Biochemist: Let's set out the two chains first. The target is a BrnT family toxin from Hyphomicrobiales, and the binder is a nanobody of 126 residues.
Target sequence: MAQRRRRTSRSTALAFETAARVFADPFVLIEQDRIEGGEQRWQALGSVDGLAILLVAHTVYEVIRIISARKADPRERRRYEEEL
Starting nanobody sequence: QVQLQESGGGLVMTGGSLRLSCAVSGRTLYLSGTAWFRQAPGKEREFVSGMSYSDDSTYSADSVKDRFTISRDKTKNTVYLQMNSLKPEDTAVYYCAAKRNRFLIDYSDPSNYAYWGQGTQVTVSS

Predicted structure:
């Protein structure tokens, strides 16, 4: 897999603002991912502006902390659409 | 993927009581809460009472807080609104709504709810 989109400092602020909007989607799917370093990680699959579906890795420790965000792949998009 | 169906509405005299039911079916595992809203003719839809599924906390509009009680029967996937001491001002179509997104914590905002029922008419006469 080519890693063009990185969770590097350069893209994080723009990706954060866009990714954060996924948590305003009333149809968001949120599932447990894994525990890492004693911290539960989650994945949010949700729509932004009705145009893009994103997969947003995050944690919740008093507040949501976004770890990464990318466009959903076709399988993930279908899963979101099937749960509407 | 979730269907809500209200029942129990009707005509009742001032001071009377009604219990509304909301049958919740479909893929209910993702739901984080339910609420009742109402809409009178010519008015905006307003929040009545809501319930969190995570801890069974309830929330109610000030105008109904001492008179209406939301409750849930988990085994029947049914949410209730017990309405006591009814007033003519309570006349409205009552809607059941369900939310998925647990991060949308304002239960009073109708845009936070993913699924809605068709409504049941409650009419309180003098």
């Amino acid at each position: 897999m080519a890693q063009r989109r990185r969770r590097t400092s350069r893209s994080t602020a723009l990706a954060f603002e866009t990714a954060a909007r996924v948590f305003a989607d009333p149809f968001v799917l949120i599932e447990q991912d894994r525990i890492e370093g004693g911290e539960q990680r989650w994945q949010a699959l949700g729509s932004v502006d009705g145009l893009a579906i994103l997969l947003v890795a995050h944690t919740v420790y008093e507040v949501i902390r976004i770890i990464s965000a990318r466009k959903a792949d076709p399988r993930e998009r279908r899963r979101y659409e099937e749960e509407l | 993927q979730v269907q809500l169906q209200e029942s129990g509405g009707g005509l009742v005299m001032t001071g009377g009581s009604l219990r509304l039911s909301c049958a919740v079916s479909g893929r209910t595992l993702y739901l984080s809460g339910t609420a009742w809203f109402r809409q009178a003719p010519g008015k905006e839809r307003e929040f009545v009472s809501g319930m969190s599924y995570s801890d069974d906390s309830t929330y109610s509009a000030d105008s109904v807080k001492d008179r209406f009680t939301i409750s849930r029967d988990k085994t029947k996937n049914t949410v209730y609104l017990q309405m006591n001491s009814l007033k003519p001002e309570d006349t409205a179509v009552y809607y059941c709504a369900a939310k998925r997104n647990r991060f949308l914590i304002d239960y009073s905002d109708p845009s936070n709810y993913a699924y809605w029922g068709q409504g049941t008419q409650v009419t309180v006469s003098s």
Each chain is numbered sequentially as shown, not by an antibody scheme. Where is the site?

Structural biologist: On the target, it takes in F23 and A24 at a helix end, the loop D25 to V28, strand residues L29, I30, H58, V60 and I64, and the stretch E82, E83, L84. So it is a greasy patch with acidic residues at its edge. The starting nanobody is not placed there with any confidence. Nothing here was measured in a laboratory: structures and binding effects alike are computed predictions.

Biochemist: The first mutant carries F103Y and P110Q, both in CDR3. Is it a stronger binder than the starting design?

Structural biologist: Yes, it is predicted to be stronger, and both swaps carry forward. The start gives no reliable contacts to compare. In the mutant, Y103 packs against the target's F23, I30, H58, V60 and I64 and hydrogen-bonds to H58, while Q110 has no steady contact. Tyrosine plausibly suits a greasy pocket with one polar residue, though the two swaps came together.

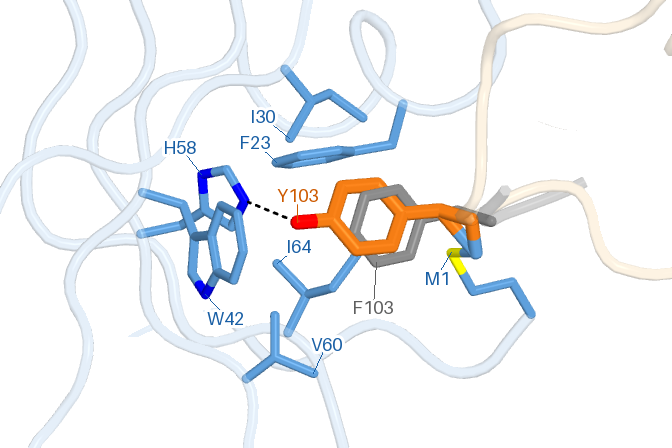
Close-up of F103Y, with the old side chain in gray, the new one in orange and target residues including F23, I30, H58, V60 and I64 in blue. In every panel, a dashed line is a polar contact in that particular model; the description keeps to bonds found in a majority of the models.

Biochemist: What consequence does Y103W, at that same CDR3 position, have for binding?

Structural biologist: Binding is predicted to become weaker, so the incumbent keeps Y103. Tyrosine's packing and its hydrogen bond to H58 can no longer be relied on, because W103 is not placed confidently. Tryptophan is also aromatic, so bulk may be the problem; that is an inference.

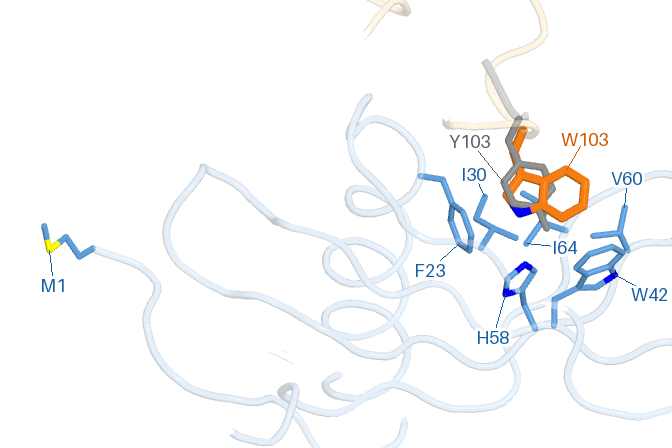
Close-up of Y103W near target residues F23, I30, H58, V60 and I64.

Biochemist: Next, Y103F with L104G, neighbors in CDR3. Is it true that this pair would leave binding unaffected?

Structural biologist: No, binding is predicted to drop by a large margin, and neither swap is kept. In the incumbent, Y103 fills the pocket around H58 and L104 packs against the target's A24. Neither replacement is confidently positioned. Phenylalanine lacks the hydroxyl and glycine has no side chain to pack, so both losses may matter, in unknown shares.

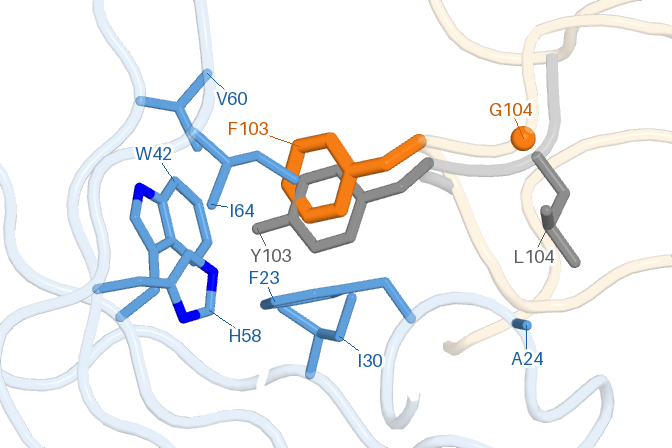
Close-up of Y103F and L104G near target residues F23, A24, I30, H58, V60 and I64.

Biochemist: Y103F again, now with S111E, also in CDR3: good idea or bad idea for binding?

Structural biologist: Bad idea, with a large predicted drop, so the incumbent stands. S111 only grazes the target's P26, whereas Y103 has the broad contact and the hydrogen bond to H58. The mutant's pose is too uncertain to show what replaces them. Losing the tyrosine hydroxyl is a likely contributor, but the new negative charge at 111 can't be separated from it.

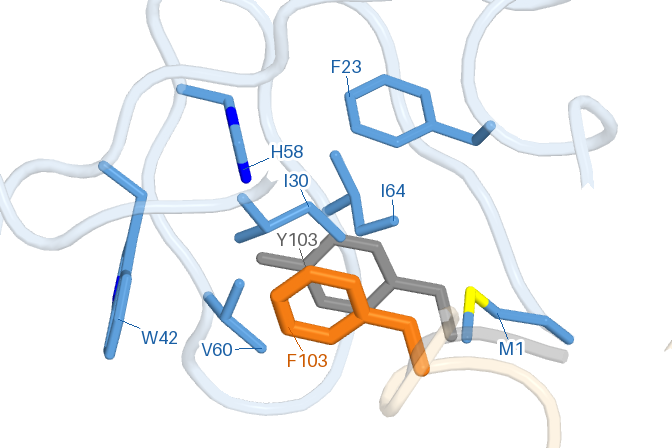
Close-up of Y103F, with the mutant laid onto the earlier design's pose, near target residues F23, I30, H58, V60 and I64.

Biochemist: Now R100K and S111T, both in CDR3. Is binding diminished in this mutant?

Structural biologist: No, it is predicted to be enhanced, and both swaps join the incumbent. That is not obvious from position 100. R100 packs on the target's F27 and E83, forms a salt bridge with E83, and hydrogen-bonds to the backbone of V28 and E83. K100 keeps only the F27 packing and the bond to E83's backbone. T111 still just grazes P26. Elsewhere, the binder's Q1 and Y115 now pack on L84, and Y30 on E83. Those gains may compensate, but the contacts don't say which swap helps.

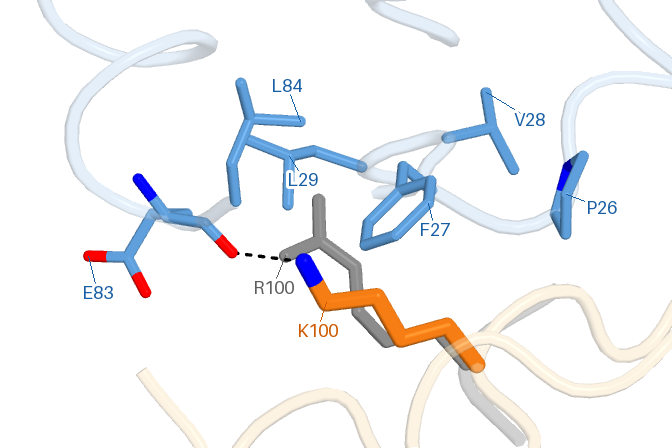
Close-up of R100K near target residues P26, F27, V28, L29, E83 and L84.

Biochemist: Relative to the incumbent, is the mutant with N101Y and A114W, two more CDR3 positions, a tighter or a looser binder?

Structural biologist: Looser, by a large predicted margin, so N101 and A114 stay. N101 hydrogen-bonds to the backbone of the target's F23 and D25 and packs on P26 and V28; A114 packs on F27. The mutant has no trustworthy placement. Both swaps put a large aromatic where a smaller side chain sat against the target, so crowding is a reasonable inference, without assigning blame to either.

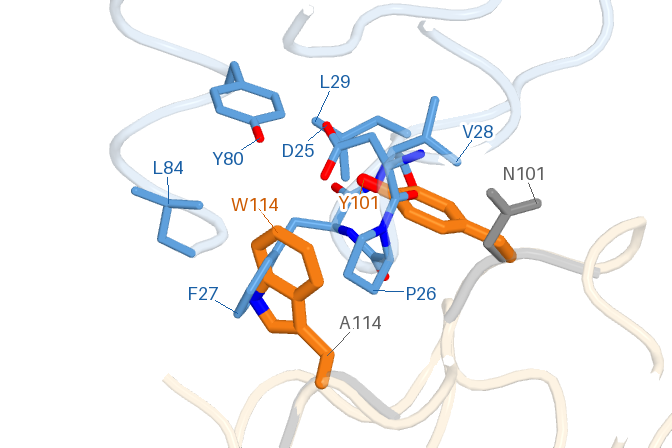
Close-up of N101Y and A114W, with the mutant laid onto the earlier design's pose, near target residues D25, P26, F27, V28 and L84.

Biochemist: Y30E in CDR1 comes with N112F in CDR3. Is this a stronger binder than the incumbent?

Structural biologist: No, it is predicted to be much weaker, and the incumbent is unchanged. Y30 packs on the target's L29, E31 and E83 and hydrogen-bonds to E31; N112 merely grazes P26. The new contacts can't be read with confidence. Glutamate would bring negative charge towards E31 and E83, a probable source of repulsion, but N112F may contribute too.

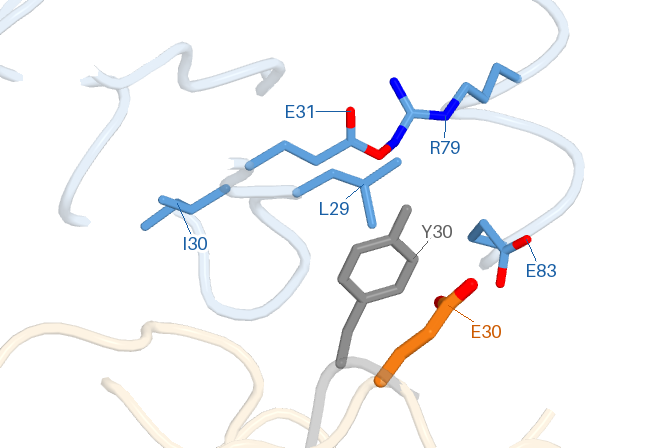
Close-up of Y30E near target residues L29, I30, E31, R79 and E83.

Biochemist: What consequence does N112D, alone in CDR3, have for binding?

Structural biologist: Binding is predicted to become much weaker, so N112 remains. D112 grazes P26 just as N112 does. Further away, Q1 loses its side-chain hydrogen bond to the backbone of E82 and its packing on E83 and L84. Yet K100 gains packing on L29, Y103 on W42, and R102 a hydrogen bond to the backbone of I30. With gains as well as losses, the contacts don't account for so large a fall. The added negative charge is a possible factor, no more.

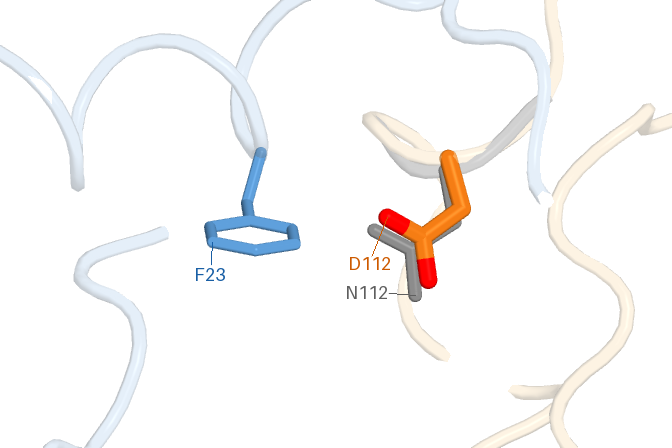
Close-up of N112D, with the old binder laid onto the new pose, near target residue F23.

Biochemist: Is it true that K100R with Y103F, both in CDR3, would leave binding unaffected?

Structural biologist: No, a large drop is predicted, and K100 and Y103 are retained. K100 packs on the target's F27 and hydrogen-bonds to the backbone of E83; Y103 has its pocket and H58. Neither new side chain is placed dependably. The missing hydroxyl at 103 again offers a plausible reason, but the return to arginine at 100 is mixed in.

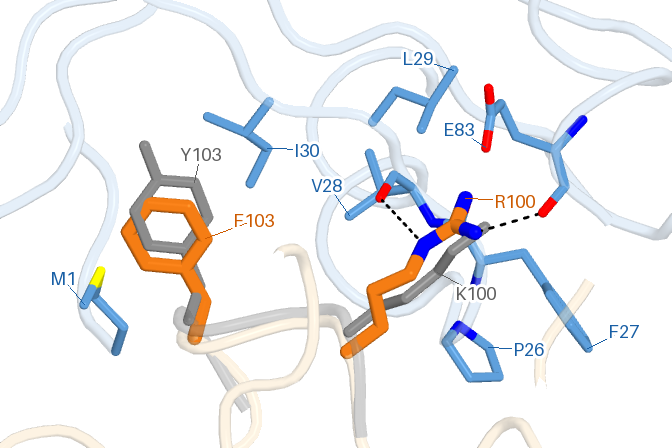
Close-up of K100R and Y103F near target residues P26, F27, V28, L29, I30 and E83.

Biochemist: And K100V on its own: good idea or bad idea for binding?

Structural biologist: Good idea, on the prediction: affinity rises, and V100 enters the incumbent. K100's hydrogen bond to E83's backbone goes, and V100 only skims P26, F27 and V28. Meanwhile R27 in CDR1 gains a salt bridge with E82, and Q1 rearranges its hydrogen bonds around E83 and L84. Y30 loses its packing on E83. A small greasy side chain plausibly suits the surroundings of F27 and V28, so a charge at 100 seems unnecessary.

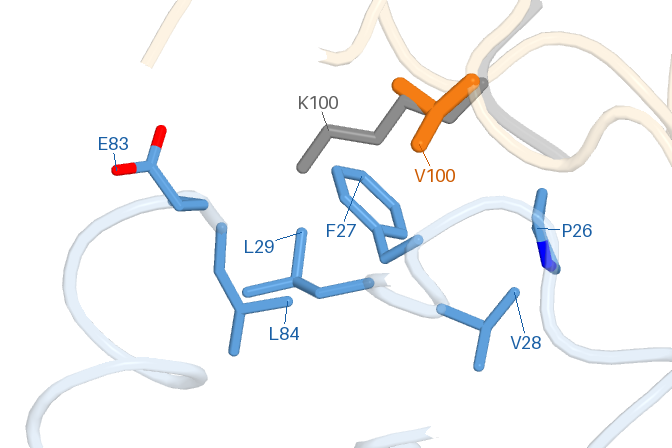
Close-up of K100V near target residues P26, F27, V28, L29, E83 and L84.

Biochemist: Two CDR1 swaps now, Y30N and T34A. Is binding diminished?

Structural biologist: Yes, it is predicted to be diminished, and neither is adopted. Y30 packs on the target's L29 and E31 and hydrogen-bonds to E31 and R79, while N30 has only a faint touch on L29. Position 34 has no steady contact before or after. Q1's packing on L84 and R27's salt bridge with E82 also go. The smaller, polar asparagine probably covers the greasy L29 less well, though T34A isn't excluded.

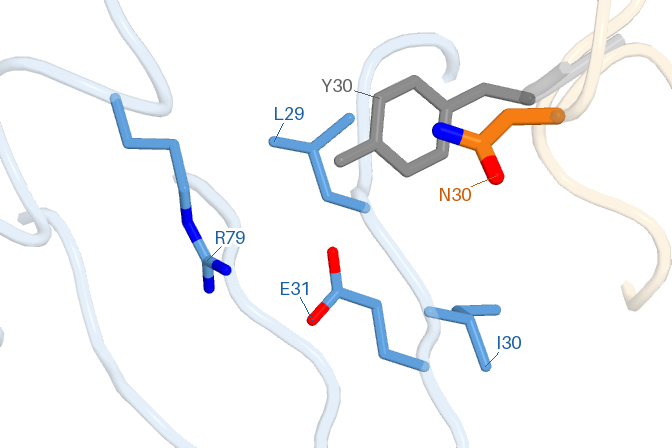
Close-up of Y30N near target residues L29, I30, E31 and R79.

Biochemist: Relative to the incumbent, is the L29D mutant tighter or looser? I mean the binder's own L29, in CDR1.

Structural biologist: Looser, by a large predicted margin, so the binder keeps L29. This leucine makes no steady contact with the target, and D29 isn't confidently placed, so contacts don't explain the result. Exchanging a greasy residue for a charged one may unsettle CDR1 itself, but that is only an inference.

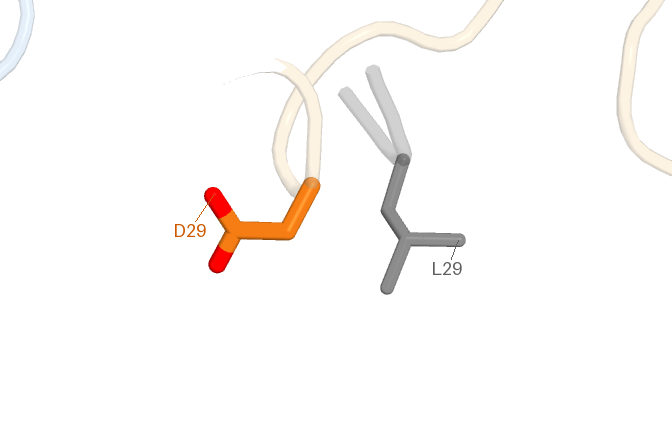
Close-up of L29D, with no target residue close enough to be drawn.

Biochemist: Back to CDR3 with R102G and A114Q. Is this mutant a stronger binder than the incumbent?

Structural biologist: No, it is predicted to be far weaker, and both original residues stay. R102 packs on the target's I30 and A114 on F27; the replacements have no dependable positions. Glycine offers no side chain to cover I30, and glutamine is larger and more polar than alanine beside F27. Either could hurt, and the pair can't be untangled.

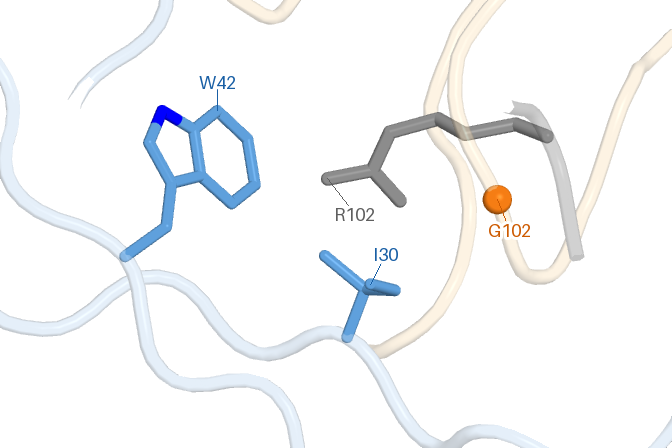
Close-up of R102G near target residues I30 and W42.

Biochemist: What consequence does Y30W in CDR1 with R102Y in CDR3 have for binding?

Structural biologist: Binding is predicted to become much weaker, so the incumbent holds. W30 keeps packing on E31 but loses L29 and the hydrogen bonds to E31 and R79. Y102 has no steady contact, where R102 packed on I30. Q1's packing on L84 and R27's salt bridge with E82 disappear as well. Lost cover over the greasy L29 and I30 is a likely reason, shared between the swaps.

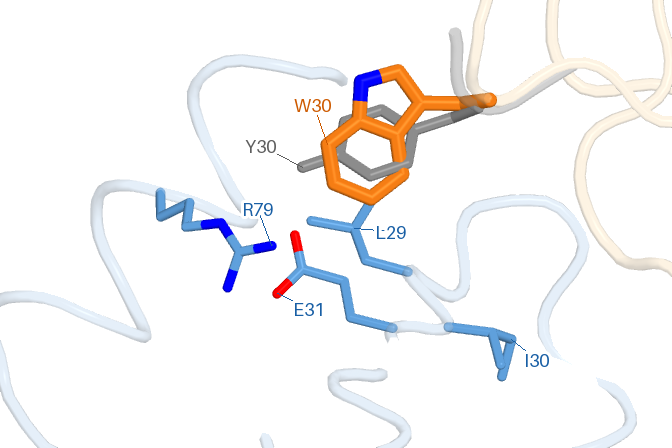
Close-up of Y30W near target residues L29, I30, E31 and R79.

Biochemist: Is it true that Y30L with R102P, the same two positions, would leave binding unaffected?

Structural biologist: No, binding is predicted to rise, and both swaps are carried forward. L30 gives up Y30's contacts with E31 and R79, but packs on L29 and E83. P102 keeps the packing on I30. R27's salt bridge with E82 is lost. Greasy side chains facing L29 and I30 make chemical sense, though the pair doesn't show which swap matters more.

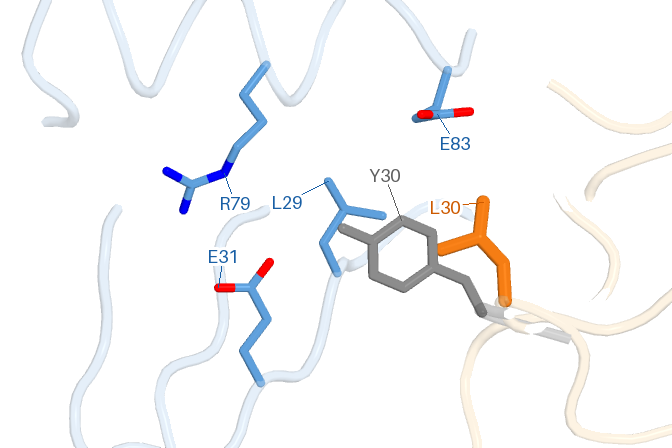
Close-up of Y30L near target residues L29, E31, R79 and E83.

Biochemist: N101D and N112I, both in CDR3: good idea or bad idea for binding?

Structural biologist: Bad idea; a large drop is predicted, and both asparagines stay. N101 holds the backbone of F23 and D25 through hydrogen bonds and packs on P26 and V28, while N112 only brushes P26. The mutant's contacts are not reliable enough to read. Aspartate would put negative charge near the target's D25, a plausible penalty, but N112I is a second suspect.

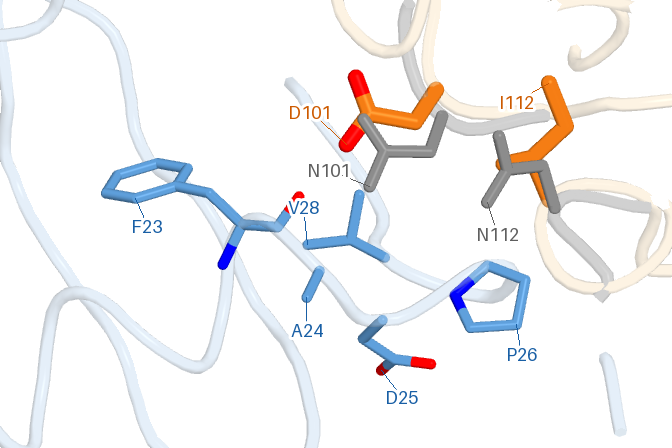
Close-up of N101D and N112I, with the mutant laid onto the earlier design's pose, near target residues F23, A24, D25, P26 and V28.

Biochemist: Is binding diminished by A114P, a single CDR3 swap?

Structural biologist: Yes, greatly diminished, according to the prediction, so A114 stays. P114 still packs on F27 and even adds P26. But Q1 loses its packing on L84, and Y103 loses its packing on H58. Proline is rigid and may restrain the loop unfavorably; the local contacts alone would not suggest so large a fall.

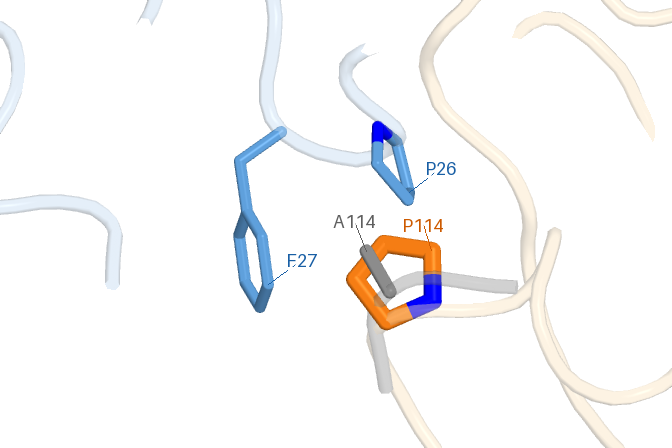
Close-up of A114P near target residues P26 and F27.

Biochemist: Which design stands at the end, and how does it compare with the start?

Structural biologist: The incumbent with L30, V100, P102, Y103, Q110 and T111 is the overall best. It is predicted to bind far more strongly than the start, with a confidently modelled interface.
Final nanobody sequence: QVQLQESGGGLVMTGGSLRLSCAVSGRTLLLSGTAWFRQAPGKEREFVSGMSYSDDSTYSADSVKDRFTISRDKTKNTVYLQMNSLKPEDTAVYYCAAKVNPYLIDYSDQTNYAYWGQGTQVTVSS

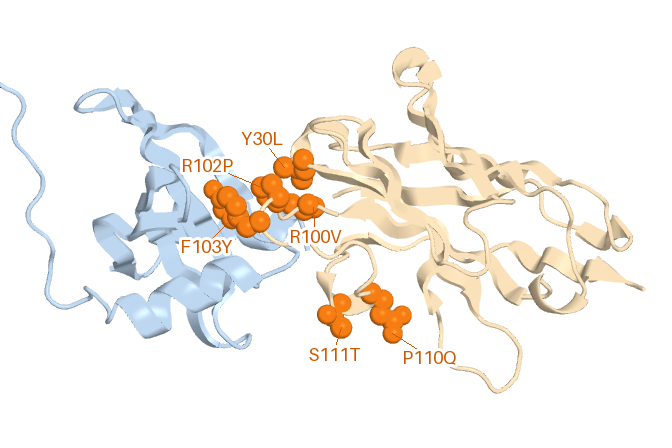
The whole final complex, with the target in pale blue, the binder in pale orange and the side chains that differ from the start as orange spheres.

Biochemist: So what does this target want from a binder?

Structural biologist: The predictions favor a CDR3 that fills the greasy patch, with polar groups only where they have a partner. Y103 is the center: an aromatic ring among F23, I30, V60 and I64, with a hydroxyl to go with the H58 hydrogen bond. Tryptophan alone is predicted to be worse there, and phenylalanine fares badly each time it replaces tyrosine, always with another swap.

Around it, N101 wants to stay neutral and modest in size, holding the backbone of F23 and D25. L104 covers A24, and P102 covers I30. A114 is best left small against F27: proline alone costs a lot, and tryptophan and glutamine fail in pairs. At 100, valine is favored over lysine, even with acidic residues nearby.

In CDR1, leucine at 30 suits L29 and E83, whereas asparagine, glutamate and tryptophan do worse in company with other swaps. At the edge, Q1 hydrogen-bonds around E83 and L84, R27 pairs with E83, and Y115 packs on F27 and hydrogen-bonds to E83's backbone. Those three were never varied, so their importance is inferred from contacts alone.

Biochemist: And what should be avoided?

Structural biologist: New negative charge above all. Aspartate alone at 112, or at the binder's own position 29, is predicted to be very costly, and the acidic swaps at 30, 101 and 111 all sit in mutants that fall far behind. Be wary, too, of judging a position by its contacts: 112 and the binder's L29 touch little or nothing, yet the predictions favor leaving both alone.